Student: How does a nanobody grip a site that mixes small polar groups, exposed backbone and hydrophobic side chains? The target is Slr0243 protein from Geminocystis, possibly just one domain of it.

Target: MSGIKRKLIIYMSILLLCVACGREKPPLEFAPSPSIIEKALIFKLEYQQESLSRQLRLKKPNFIIKKINVTKIEPTIVFNLPTYHLEGTYKVKIKQNTLKNVLIDNTFNLDLQRQSRGKTWRILLKLEGKKPLEYLSYLIH

Starting nanobody: QVQLVESGGGLVQVGGSLRLSCVVSGSIFSRAEIGWYRQAPGKRREMVADITSGGTTMYAGSVKGRFTISRDNAKKTSYLQMNNVKPEDTGVYYCRLYYRGYYWGQGTQVTVSS

Tutor: It must match hydrogen-bond partners while covering nonpolar surface. All structures and outcomes here are computed, not measured. Numbering runs sequentially along each chain, without an antibody scheme.

Student: The first candidate gives the binder proline in place of Glu33, phenylalanine in place of Tyr59 and tryptophan in place of Tyr102. What happens?

Tutor: Predicted binding is greatly reduced, with no reliable pose. In CDR1, Glu33 hydrogen-bonds to target Ser33 and Ser35, which proline's side chain cannot do. Tyr59 in CDR2 touches target Lys67, and Tyr102 in CDR3 meets target Phe30. No substitution can be blamed individually.

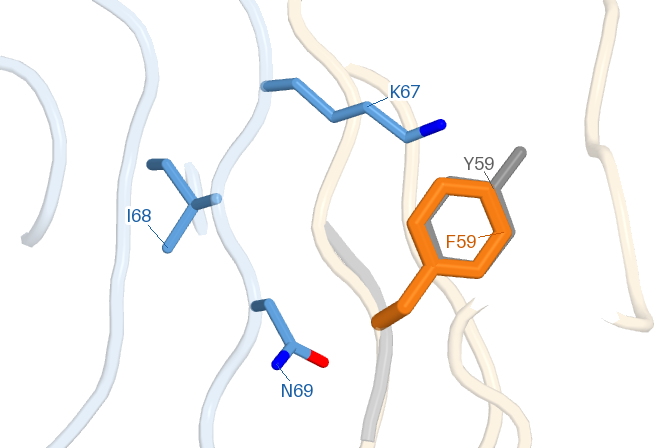
Phenylalanine in place of Tyr59 near target Lys67, with old side chain gray, new orange and target blue. Only one of the repeated predictions is pictured each time, with dashes for its possible hydrogen bonds; the discussion ignores those that don't recur across predictions.

Student: What about asparagine in place of Met58, serine in place of Arg100 and tryptophan in place of Tyr102?

Tutor: Predicted binding is sharply reduced, and placement becomes uncertain. Met58 in CDR2 rests against target Pro34, Ile37, Ile68 and Val70, a hydrophobic patch that may suit asparagine poorly. Arg100 in CDR3 only grazes target Lys119, but the effects are inseparable.

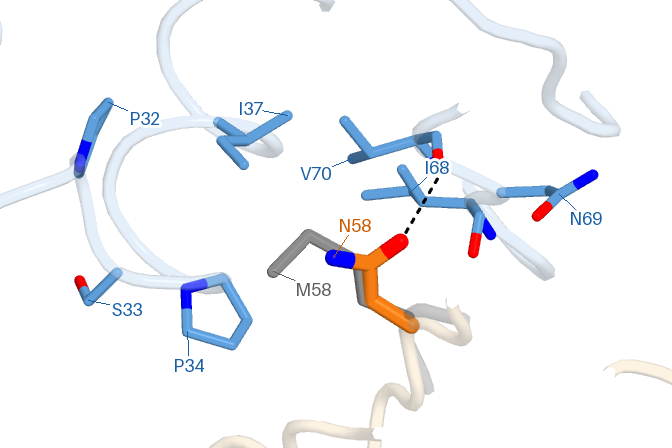
Asparagine in place of Met58, near target Pro34, Ile37 and Val70.

Student: And valine in place of Thr52?

Tutor: This greatly reduces predicted binding, leaving no dependable pose. Thr52 in CDR2 lies against target Pro34 and Ser35. Valine is similarly sized, so the hydroxyl may matter, although it shows no hydrogen bond to the target.

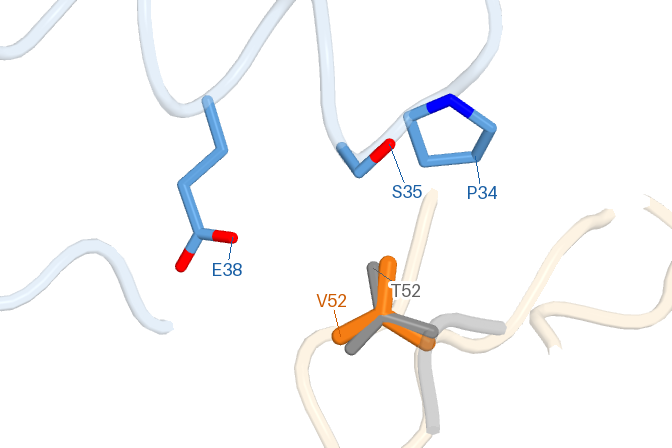
Valine in place of Thr52, near target Pro34 and Ser35.

Student: Isoleucine in place of Thr52, glutamate in place of Met58 and glutamine in place of Arg96?

Tutor: Predicted binding is again much reduced, without a settled pose. The hydroxyl goes, a charge replaces hydrophobic methionine, and CDR3 loses the arginine that hydrogen-bonds to target Glu29's backbone. Any could contribute.

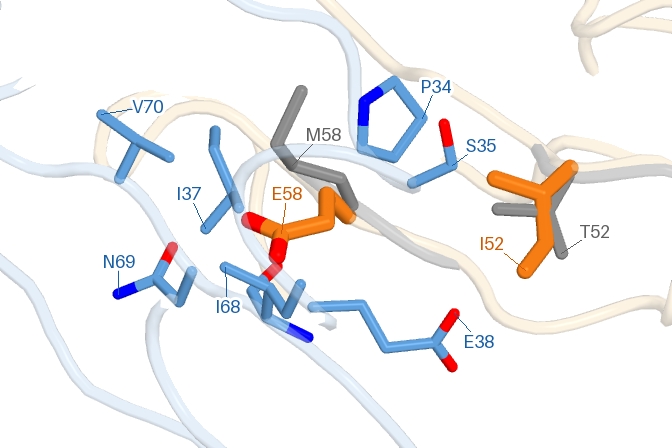
Glutamate in place of Met58 and isoleucine in place of Thr52, overlaid on the earlier pose near target Pro34.

Student: Tyrosine in place of Thr52?

Tutor: Predicted binding is reduced, and the nanobody docks differently. Tyrosine meets target Phe79 instead of Pro34 and Ser35, perhaps because its ring cannot fit the original space.

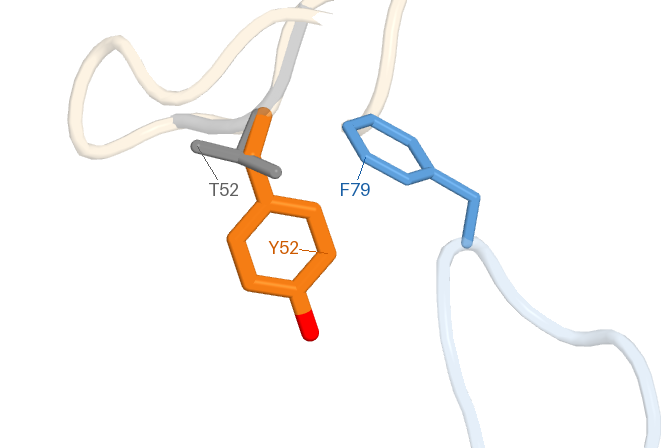
Tyrosine in place of Thr52 near target Phe79, with the old binder overlaid on the new pose.

Student: Methionine in place of Glu33, lysine in place of Thr56 and phenylalanine in place of Tyr59?

Tutor: Together they reduce predicted binding severely, and no clear pose emerges. Methionine cannot reproduce the hydrogen bonds to the target's serines. Thr56 in CDR2 bonds to target Glu38 and the Ile65 backbone, which long lysine might not manage. Individual effects remain unknown.

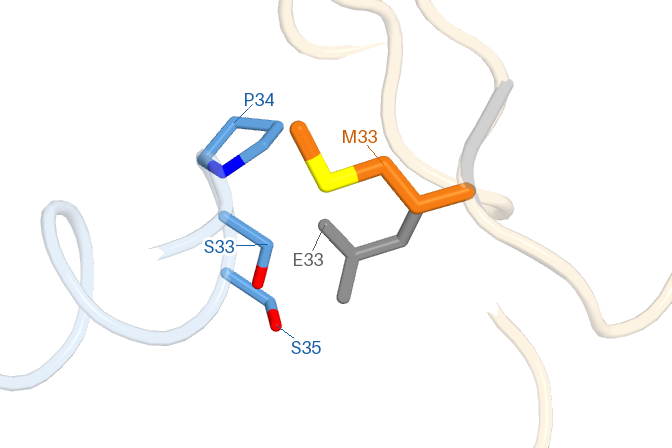
Methionine in place of Glu33, overlaid on the earlier pose near target Ser33 and Ser35.

Student: Valine in place of Ile51, histidine in place of Tyr98 and phenylalanine in place of Tyr102?

Tutor: Predicted binding is improved, making this the current lead. In CDR2, Ile51 brushes target Pro34, while valine has no consistent contact. In CDR3, histidine skims target Ser33 as tyrosine does, and phenylalanine keeps the Phe30 contact. These small differences do not explain the gain. All three substitutions carry forward.

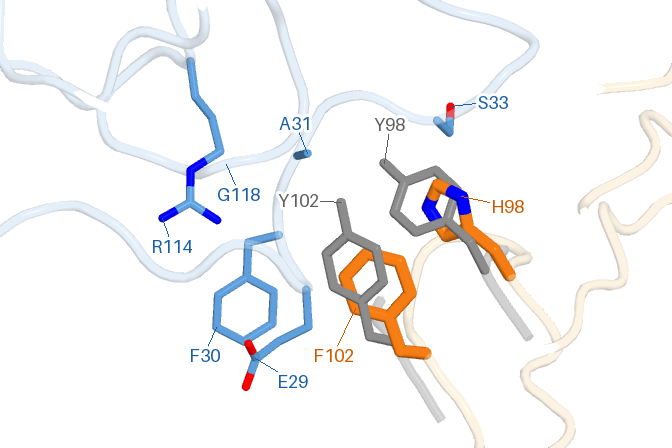
Phenylalanine in place of Tyr102 and histidine in place of Tyr98, near target Phe30 and Ser33.

Student: On that lead, lysine in place of Glu33?

Tutor: Predicted binding is heavily reduced, with no trustworthy pose. Glutamate accepts hydrogen bonds from target Ser33 and Ser35, including the latter's backbone. Positively charged lysine is a donor, probably the wrong partner.

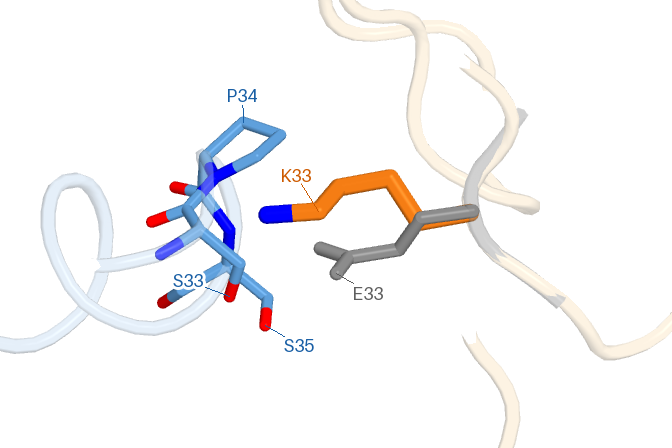
Lysine in place of Glu33, overlaid on the earlier pose near target Ser33 and Ser35.

Student: Lysine in place of Asp50, glycine in place of Tyr59 and tryptophan in place of Phe102?

Tutor: The combination greatly reduces predicted binding and leaves placement unresolved. Asp50 in CDR2 touches target Pro34, where lysine might crowd. Glycine could loosen the backbone pairing with target Ile68 and Val70. Tryptophan at 102 has appeared only alongside other substitutions, so its role is unclear.

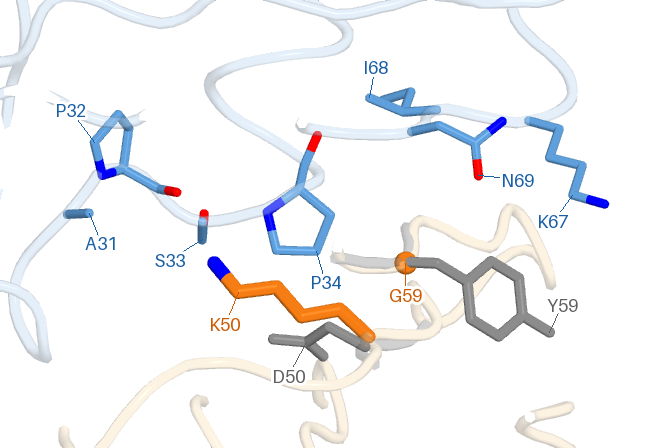
Glycine in place of Tyr59 and lysine in place of Asp50, overlaid on the earlier pose near target Pro34 and Ile68.

Student: Leucine in place of Arg96?

Tutor: Predicted binding is strongly reduced, and the pose is in doubt. Leucine's side chain cannot donate arginine's hydrogen bond to target Glu29's backbone, and it lacks the positive charge.

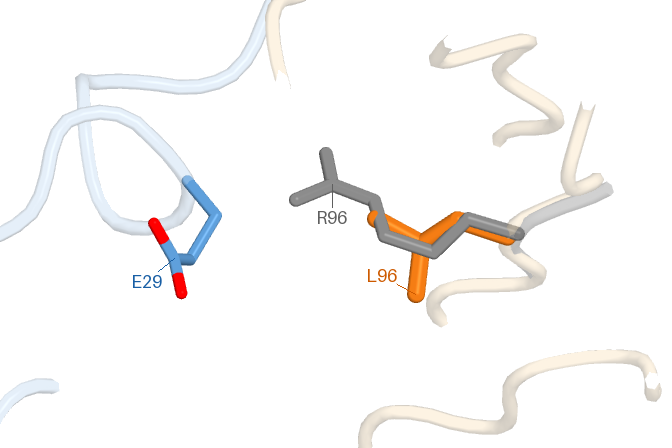
Leucine in place of Arg96, overlaid on the earlier pose near target Glu29.

Student: Valine in place of Thr52, now on the current lead?

Tutor: As before, predicted binding is greatly reduced, without a credible pose. The lead's substitutions do not offset the change beside target Pro34 and Ser35.

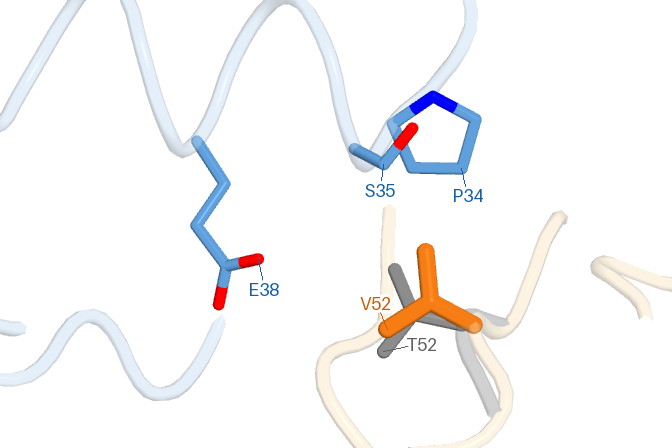
Valine in place of Thr52, overlaid on the earlier pose near target Pro34 and Ser35.

Student: Glutamine in place of Tyr59?

Tutor: Predicted binding is essentially unchanged, so the current lead stays. The side chain touches target Asn69 instead of Lys67, while the backbone hydrogen bonds to Ile68 and Val70 persist. The main chain seems to matter more than the ring.

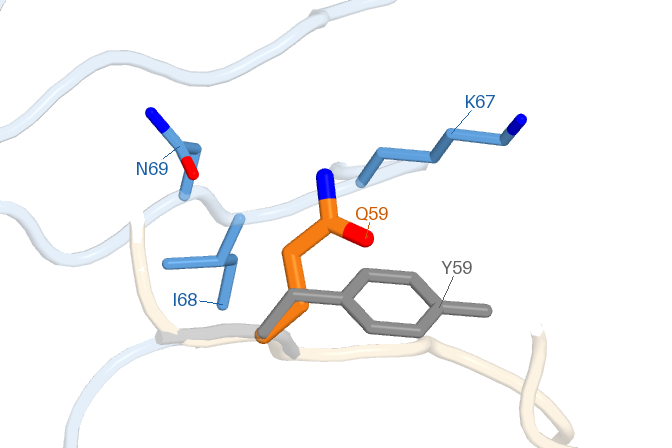
Glutamine in place of Tyr59, near target Lys67, Ile68 and Asn69.

Student: Glutamine in place of Glu33?

Tutor: That reduces predicted binding drastically, with no firm pose. Glutamine keeps the shape but is neutral, suggesting that target Ser33 and Ser35 favor a charged acceptor.

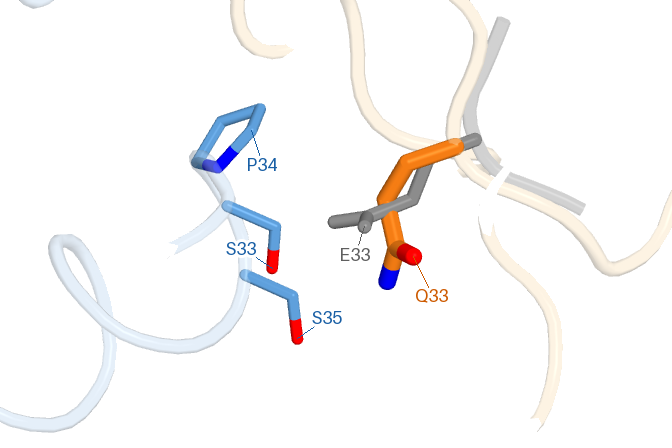
Glutamine in place of Glu33, near target Ser33 and Ser35.

Student: Tyrosine in place of Glu33, phenylalanine in place of Thr56 and glutamate in place of Arg96?

Tutor: Predicted binding is far reduced, and docking is indeterminate. Rings replace the groups bonding to the target's serines and Glu38, and an acid replaces the donor to target Glu29. Each is a plausible cause.

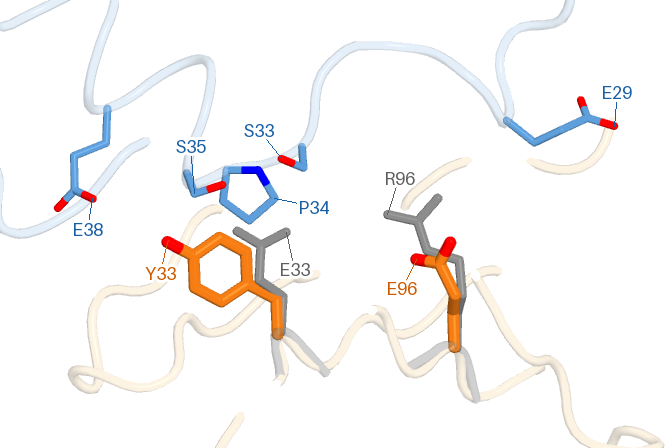
Tyrosine in place of Glu33 and glutamate in place of Arg96, overlaid on the earlier pose near target Glu29 and Ser35.

Student: Glutamate in place of Asp50, proline in place of Thr52 and glutamine in place of Arg96?

Tutor: Here too predicted binding is greatly reduced, with no reliable pose. Both residues beside target Pro34 change shape, and the arginine reaching target Glu29 disappears. Their shares cannot be separated.

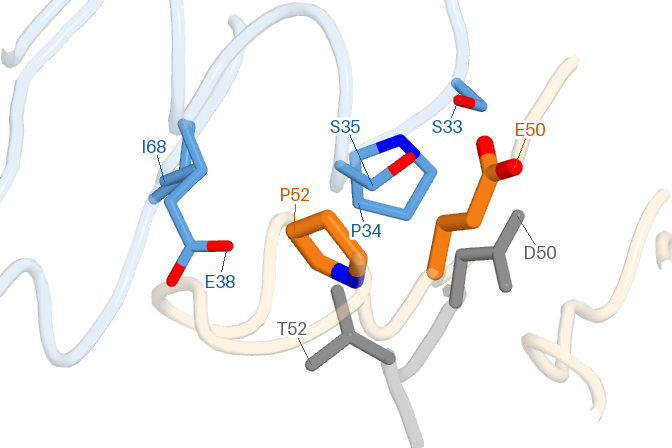
Proline in place of Thr52 and glutamate in place of Asp50, overlaid on the earlier pose near target Pro34.

Student: Glutamate in place of Phe102?

Tutor: Predicted binding is sharply reduced, leaving the pose uncertain. Tyrosine and phenylalanine both offer target Phe30 a ring. Glutamate probably forfeits that packing and may be repelled by target Glu29.

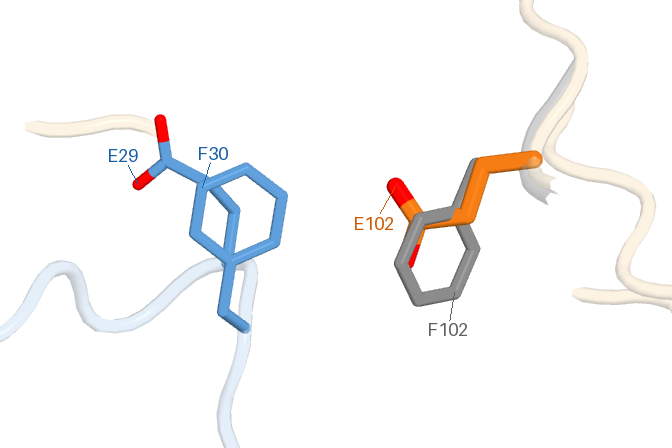
Glutamate in place of Phe102, overlaid on the earlier pose near target Glu29 and Phe30.

Student: Glutamine in place of Arg96, by itself?

Tutor: Even alone, it greatly reduces predicted binding, and no dependable pose remains. Glutamine can donate hydrogen bonds, so reaching target Glu29's backbone may take arginine's length or charge.

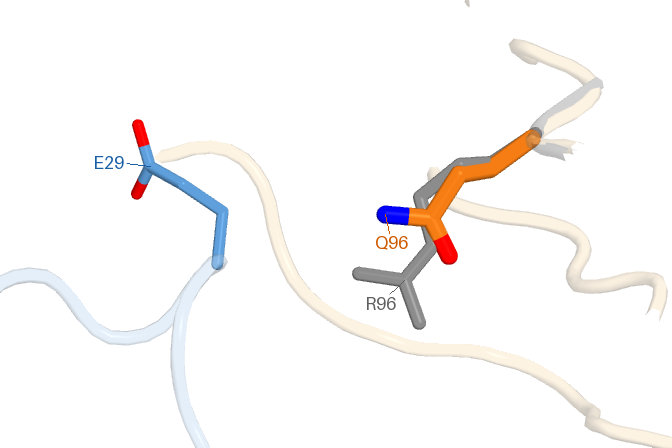
Glutamine in place of Arg96, overlaid on the earlier pose near target Glu29.

Student: Aspartate in place of Glu33?

Tutor: Predicted binding is improved, and this becomes the current lead. Aspartate keeps the hydrogen bonds to target Ser33 and Ser35 and now also packs against Ser33. Binder His98 gains packing and a hydrogen bond with that serine, and binder Arg96 bonds to target Ala31's backbone. The shorter acid may let the surfaces settle closer.

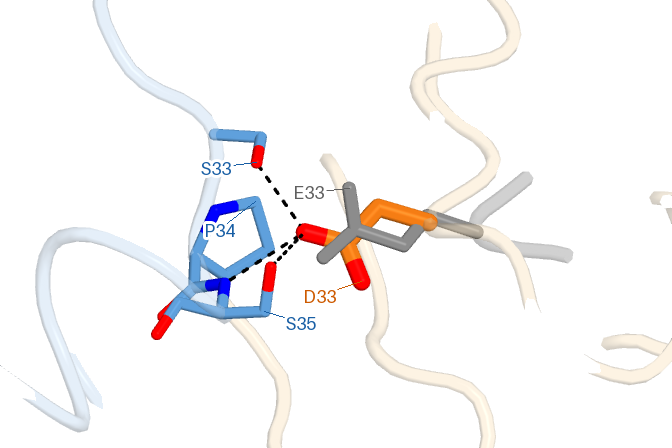
Aspartate in place of Glu33, near target Ser33, Pro34 and Ser35.

Student: Which design is best overall?

Tutor: That one, carrying Asp33, Val51, His98 and Phe102. Its predicted binding is greatly improved over the start, with a confidently modelled interface.

Final nanobody: QVQLVESGGGLVQVGGSLRLSCVVSGSIFSRADIGWYRQAPGKRREMVADVTSGGTTMYAGSVKGRFTISRDNAKKTSYLQMNNVKPEDTGVYYCRLHYRGFYWGQGTQVTVSS

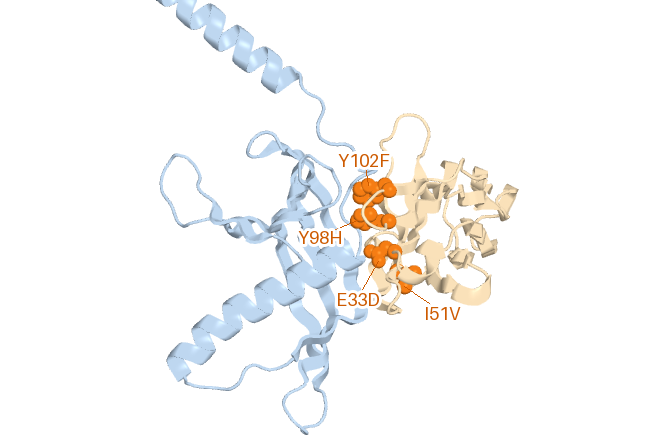
The final complex, target pale blue and binder pale orange, with substituted side chains as orange spheres.

Student: What does this target want from a binder?

Tutor: The predictions favor a carboxylate at binder position 33, preferably aspartate, facing target Ser33 and Ser35. They favor threonine at 52 beside target Pro34, arginine at 96 reaching the Glu29 and Ala31 backbone, and a ring such as phenylalanine at 102 against Phe30.

CDR2 also pairs its backbone with the target strand around Ile68 and Val70, with glutamine tolerated at 59. Binder Met58 covers the hydrophobic patch, while Thr56 and His98 supply hydrogen bonds, though none of these is tested alone.

The predictions argue against neutralizing or reversing the charge at 33, putting valine or tyrosine at 52, replacing Arg96 with leucine or glutamine, and placing an acid at 102.